# Mutating a nanobody against a bacterial DUF3850 protein

The starting design was a 126-residue nanobody set against a bacterial DUF3850 domain-containing protein. Every structure and binding outcome here was computed rather than measured.

Target: MKVVKKKILPEYFRVVRARKKNFEIRVDEDNVQVGDLLILEEWDGFYTGNSVRRHVKYVLRDAPSLGLKPGYCIISW

Starting nanobody: QVQLQESGGGLVQAGGSLRLSCAASERTLSIYAMGWFRQGPGKEREFAAAIRWSNGRTYYADSVKGRFTISRDNDKNTVYLQMNSLKPDDTAVYYCAAQKYANFIALDDANGYDYWGQGTQVTVSS

Co-folded model of the target and the binder:
């Protein structure tokens, strides 16, 4: 299990914290895996000090036929 | 395909000012954000400033905060960078970038931008 930290804009932070948005689409630069801990840190040009922690349940990769840009992944929890 | 055209670069003495502009080729193009990145001699490309299109919120790298001002023309998909109190360390090729497609990537991250200009040279002499 690794810990992966990523910046998140306030408008998306709000809906993730509310458990209405349970996924992220990101460049696949951290090799995120099922079981990893994702920490989304609210950032509005500076870190606000707010964050959420989510255990990764599913990752979609290599799906250009579904419209997923090559080199990106969808991370869900 | 969207093309971005930068202008306003050049040679300026330390302490001076320059105004960069960047226009998108498609006037009716929906833009989520536009920004400026720069690459100095022997350095990696770094974020300078960005503006979010929906609300006009601005974002600055710490190295330029207080000296650079980003602004926009809503009607023309055009962004400007007013650069004041220029230093030799500001010497770089300045690249305009646009986020056409929604994503979740922070505005200081180059990966969030879909279109890039060819760059304009800014040289600040001591």
């Amino acid at each position: 299990m690794k810990v992966v930290k990523k910046k998140i804009l306030p408008e998306y932070f709000r809906v993730v914290r509310a458990r209405k948005k349970n996924f992220e689409i990101r460049v696949d630069e951290d090799n995120v895996q099922v079981g990893d801990l994702l920490i989304l840190e609210e950032w509005d040009g500076f870190y606000t000090g707010n964050s959420v922690r989510r255990h990764v349940k599913y990752v979609l990769r290599d799906a250009p036929s579904l419209g997923l840009k090559p080199g990106y992944c969808i991370i869900s929890w | 395909q969207v093309q971005l055209q930068e202008s306003g670069g050049g040679l300026v003495q330390a302490g001076g000012s320059l105004r960069l502009s960047c226009a998108a080729s498609e006037r009716t193009l929906s833009i989520y954000a536009m920004g400026w990145f720069r690459q100095g001699p022997g350095k990696e490309r770094e974020f300078a400033a960005a503006i979010r299109w929906s609300n006009g919120r601005t974002y600055y790298a710490d190295s330029v905060k207080g000296r650079f001002t980003i602004s926009r023309d809503n009607d023309k998909n055009t962004v400007y960078l007013q650069m004041n109190s220029l230093k030799p360390d500001d010497t770089a090729v300045y690249y305009c970038a646009a986020q056409k497609y929604a994503n979740f990537i922070a505005l200081d991250d180059a990966n969030g931008y879909d279109y890039w200009g060819q760059g304009t040279q800014v040289t600040v002499s001591s």

Numbering runs sequentially along each chain, with no antibody scheme. From the binder's CDR2 loop, R52 and R57 formed salt bridges with target E11 and D44, respectively, while Y59 lay against target W43, D44 and G45. From CDR3, F104 nestled among target Y12, K21, F23, E24 and I25. Binder A106 and D108 both met target K7 and W43, and binder N111 reached target V27 and Y72. Binder D109 sat near a like charge, target E29.

1. The predicted consequence of Y59V/A106R/N111R was greatly weakened binding. Binder Y59 had hydrogen-bonded to target D44, and A106 and N111 had both rested directly on the target. The candidate had no reliable pose. Losing a ring or accommodating long arginines could be responsible, but their effects cannot be separated here.

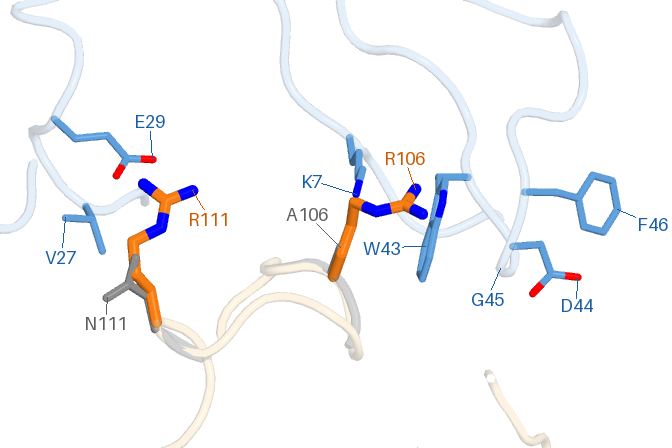
A106R and N111R are overlaid on the earlier pose, with old side chains gray, new ones orange and target residues, including K7, V27 and W43, blue. Each close-up shows one of several predicted models, with close polar atoms joined by dashes; some don't hold up in repeat predictions, and the text doesn't count them.

2. R57S left the nanobody a far weaker predicted binder. Arginine had lain against target D44 and paired with its charge, and with serine the binding position became uncertain. A short, neutral side chain cannot make that salt bridge, which may have mattered in this starting sequence.

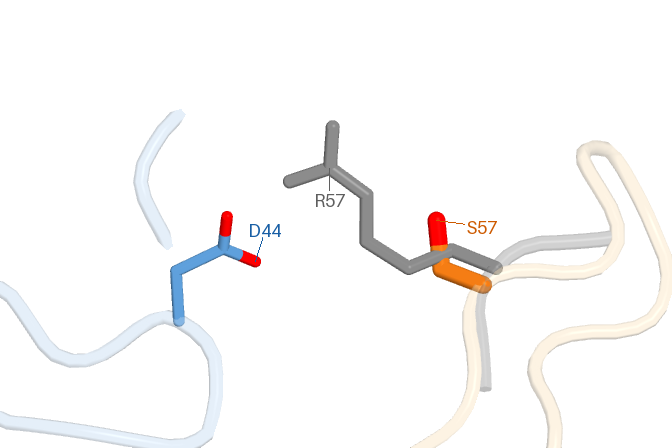
R57S is shown beside target D44.

3. Against the current lead, N103V/F104Y/I105F likely lost on predicted binding, and by a wide margin. Binder N103 and I105 had only grazed the target, whereas F104 was well surrounded. An added hydroxyl might fit poorly there, but with simultaneous mutations and no dependable pose, that remains a guess.

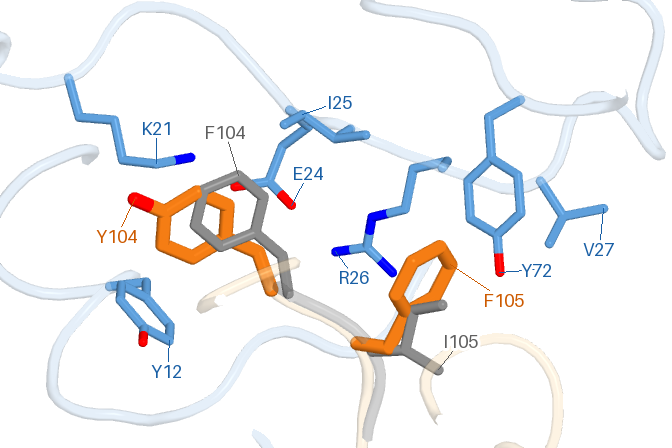
F104Y and I105F are shown with target residues including Y12, I25 and Y72.

4. W53Y/N103G/N111K is worth a look, because it severely impaired modelled binding. Binder W53 had made no lasting contact and N103 very little, while N111 had leaned on target V27 and made a backbone hydrogen bond to target Y72. That makes N111K a plausible suspect, although no trustworthy complex emerged to check it against.

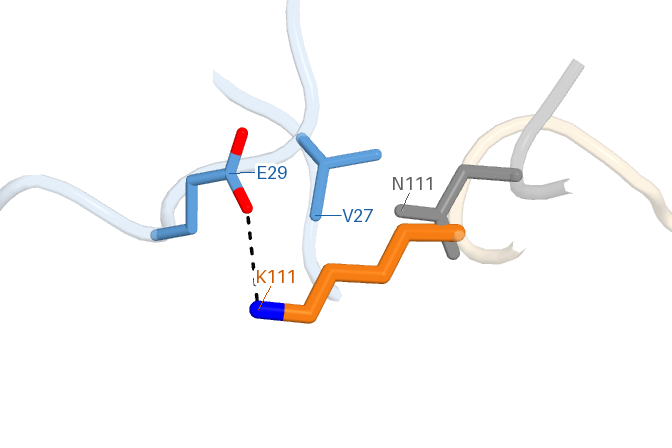
N111K is shown near target V27 and E29.

5. In simulations of the complex, A106K bound far less favorably than the current lead. Alanine had fitted against target K7 and W43, and the lysine variant could not be placed with confidence. A long, positive side chain probably crowds this spot and repels K7, which would also fit the first candidate's arginine.

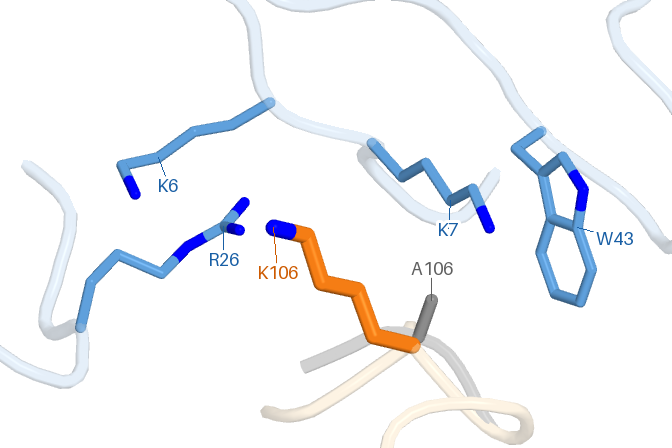
A106K is overlaid on the earlier pose near target K6, K7, R26 and W43.

6. The R52Q form was predicted to grip the target much less tightly. Arginine had formed a salt bridge with target E11, and no clear binding mode remained after the swap. Glutamine can hydrogen-bond but is shorter and uncharged, suggesting that arginine's charge or reach mattered.

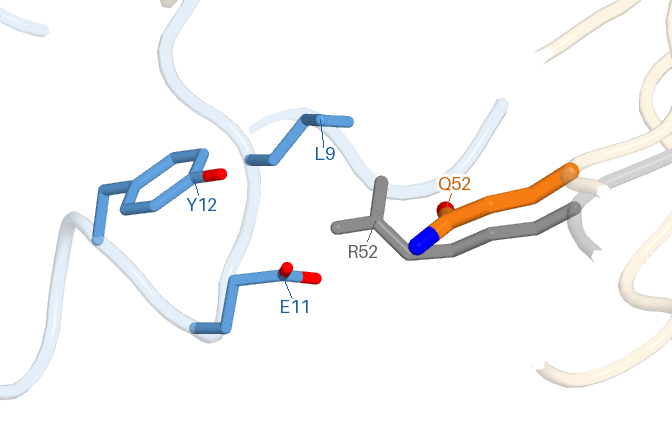
R52Q is shown with target L9, E11 and Y12.

7. The computed consequence of N103S was strengthened binding, and this candidate became the current lead. Asparagine and serine each only brushed target Y12, so their contacts do not explain the gain. The smaller side chain may suit the loop's shape next to binder F104.

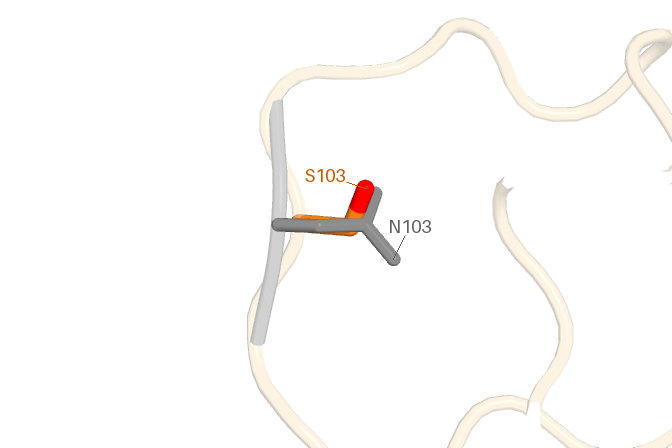
N103S is shown with no target residue close enough to draw.

8. I105G left the nanobody a much weaker binder in the model. In the current lead, isoleucine rested against target Y72, while the glycine variant had no convincing pose. Glycine removes the hydrophobic side chain and frees the backbone, and either change could have unsettled CDR3.

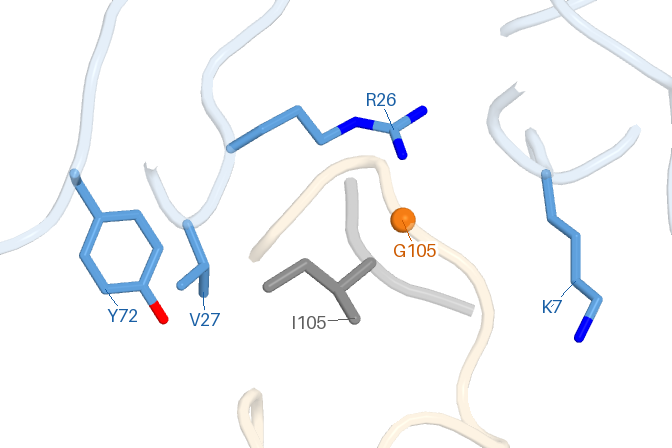
I105G is shown with target K7, R26, V27 and Y72.

9. Against the current lead, R52K/S103G/I105T likely lost heavily on predicted binding. The mutations altered the partners of target E11, Y12 and Y72, and the new contacts could not be established. Lysine keeps the charge with less reach, glycine adds flexibility and threonine offers less hydrophobic surface, so any of them could have contributed.

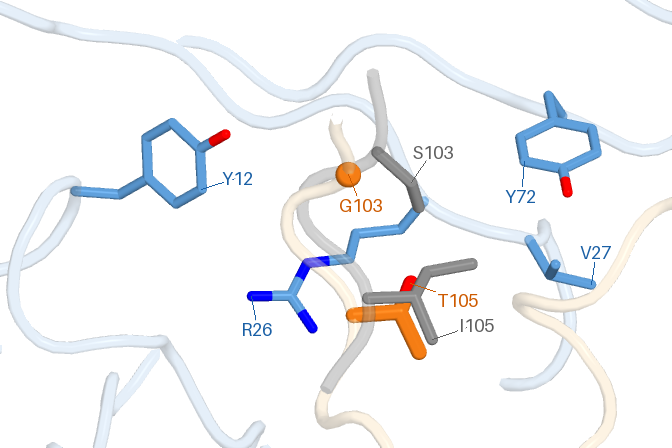
I105T and S103G are shown with target Y12, R26, V27 and Y72.

10. L107F deserves a look, because it improved predicted binding. Leucine had only skimmed target W43, whereas phenylalanine pressed against both W43 and target L9. The broader ring seems to have covered this hydrophobic patch better. The mutation joined N103S in the current lead.

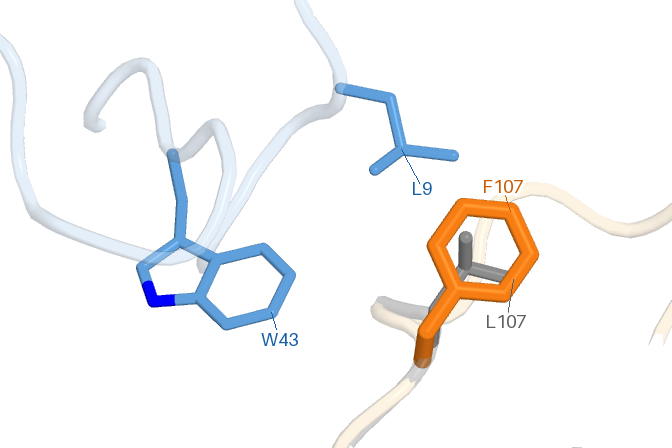
L107F is shown beside target L9 and W43.

11. In the simulated complex, F107V bound far less favorably than the current lead. Valine still met target W43 but no longer reached L9, suggesting that size mattered here. Elsewhere, binder N111 lost a hydrogen bond to target E29 and binder D114 lost a salt bridge to target K69, both present in the current lead.

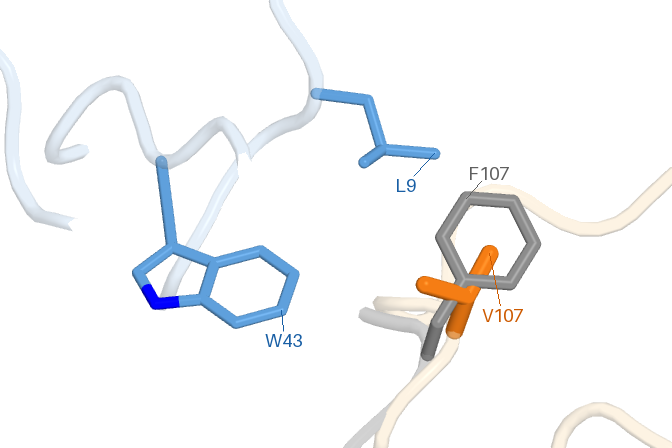
F107V is shown beside target L9 and W43.

12. The R57V/A102T/D114I form was expected to hold the target far less tightly. It replaced the charged partners of target D44 and K69 with hydrophobic residues, while binder A102 had had no regular partner. The resulting pose was uncertain, and the loss cannot be assigned to one mutation.

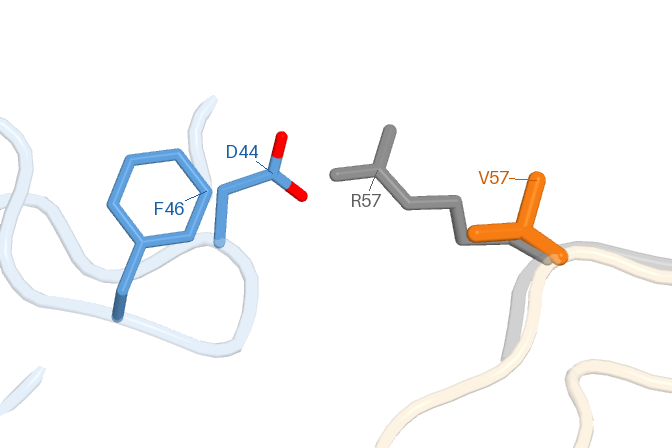
R57V is overlaid on the earlier pose near target D44 and F46.

13. The modelled consequence of D108E was sharply weakened binding. Aspartate had paired with target K7 while lying against target W43, and glutamate yielded no reliable arrangement. Since the charge was unchanged, the extra methylene probably mattered, perhaps by pushing the carboxylate out of position.

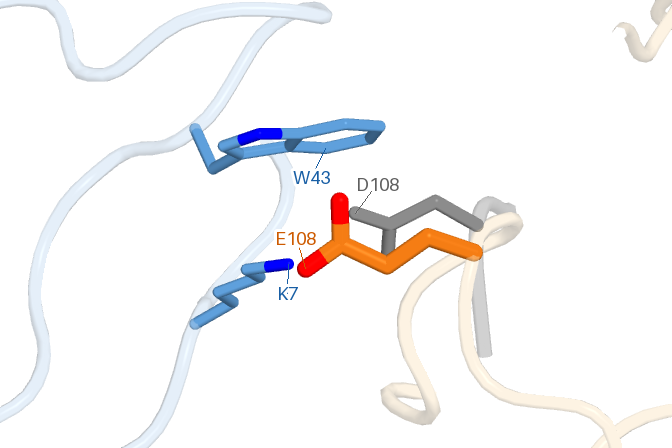
D108E is overlaid on the earlier pose near target K7 and W43.

14. I105F left the nanobody about an equally good predicted binder, and the current lead kept isoleucine. The ring retained contact with target Y72 and added target R26 and V27. Target E29 lost both its unfavorable closeness to binder D109 and its hydrogen bond with binder N111, so gains and losses may have cancelled.

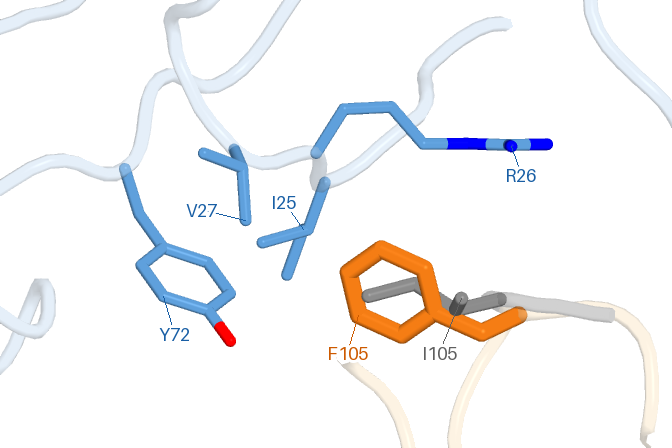
I105F is shown with target I25, R26, V27 and Y72.

15. Against the current lead, R52V/Y59I/D114G likely lost by a long way on computed binding. The salt bridges to target E11 and K69 disappeared. Binder I59 touched target W43 without tyrosine's reach to D44 and G45, and binder F107 came away from W43. The result agrees with R52Q, though the damage could have been shared.

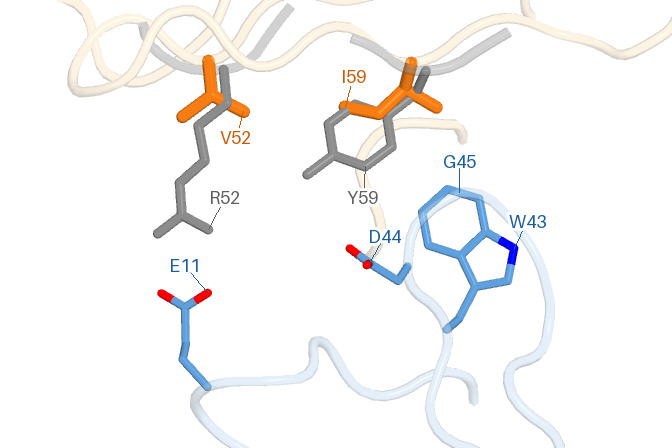
Y59I and R52V are shown with target E11, W43, D44 and G45.

16. F104D merits a look, because it impaired predicted binding. Aspartate kept contact with target Y12, reached target I8, formed salt bridges with target K21 and R26, and made a backbone-to-backbone hydrogen bond with target L9. Binder I105 also gained contact with R26, and binder D109 was no longer close to target E29. However, the ring's packing against target F23, E24 and I25 was gone, and the new negative charge sat near E24. Those costs apparently outweighed the gains.

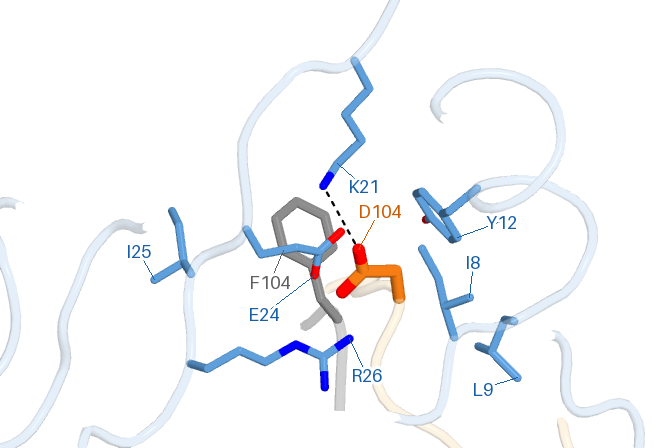
F104D is shown with target residues including Y12, K21, E24 and R26.

17. In simulations, R57N bound about as favorably as the current lead and was not kept. Arginine had made a salt bridge with target D44 and a hydrogen bond to its backbone, while asparagine made no persistent contact. The bridge was therefore dispensable here, despite the earlier R57S result. Perhaps the improved CDR3 compensated, or asparagine suited the loop better than serine.

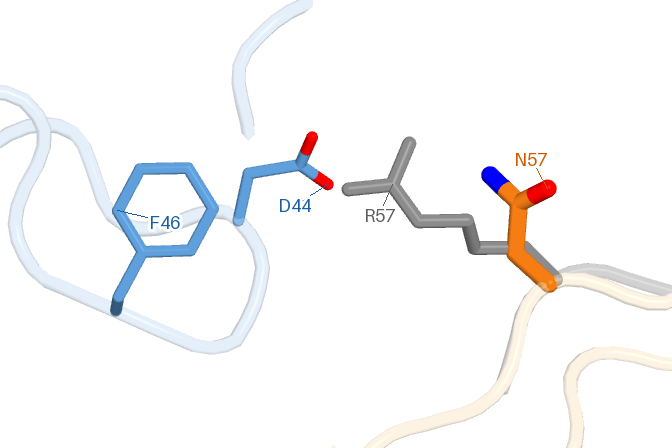
R57N is shown near target D44 and F46.

18. The Y32R/R57K/Q99R form was predicted to grip the target more tightly and became the current lead. Binder K57 kept the salt bridge to target D44 and lay against it, without arginine's hydrogen bond to the backbone. Binder Y32 had grazed target L9 and Y12, while R32, Q99 and R99 had no stable partner. Binder F107 lost its packing on target W43, N111 its hydrogen bond to target E29, and D114 its bridge to target K69. These contacts do not explain the gain, and no single mutation can take the credit.

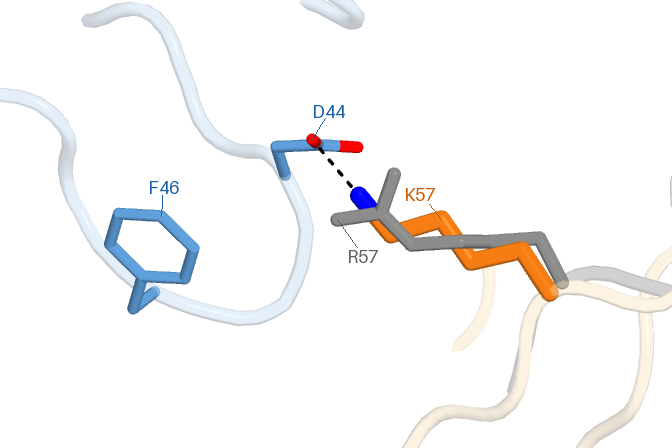
R57K is shown near target D44 and F46.

The best design overall carried Y32R/R57K/Q99R/N103S/L107F. Its interface was confidently modelled, and its predicted binding was far better than that of the starting design.

Final nanobody: QVQLQESGGGLVQAGGSLRLSCAASERTLSIRAMGWFRQGPGKEREFAAAIRWSNGKTYYADSVKGRFTISRDNDKNTVYLQMNSLKPDDTAVYYCAARKYASFIAFDDANGYDYWGQGTQVTVSS

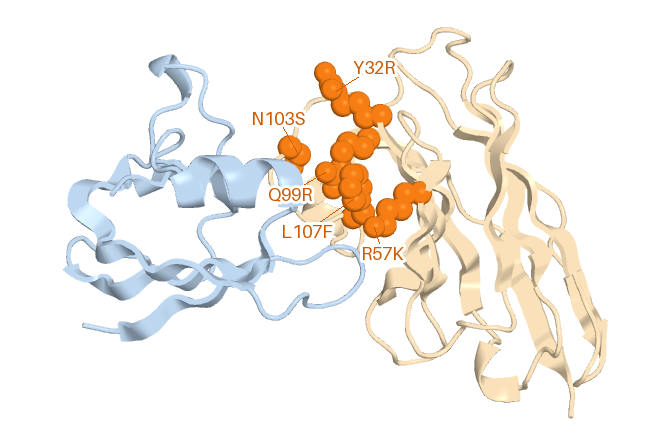
The final complex is shown with the target pale blue, the binder pale orange and side chains that differ from the start as orange spheres.

For this target, the predictions favor hydrophobic packing from CDR3, flanked by well-placed charges. That means binder F104 in the patch around target Y12 and I25, F107 reaching target L9, and a substantial hydrophobic side chain at 105, either isoleucine or phenylalanine, against target Y72. They favor binder R52 opposite target E11, and both D108 and a small A106 beside target K7 and W43. Serine was preferred to asparagine at binder position 103. Binder Y59 and N111 stayed in the final interface, though neither was tested alone, and position 57 could pair with target D44 through arginine or lysine, with asparagine tolerated in a later lead.

The predictions argue against a long, positive side chain at binder position 106, glutamine at 52, aspartate at 104, glycine at 105, valine at 107 and, at least in the starting sequence, serine at 57. Even glutamate at 108 was strongly disfavored, so matching this target's charges appears to require the right side-chain length as well.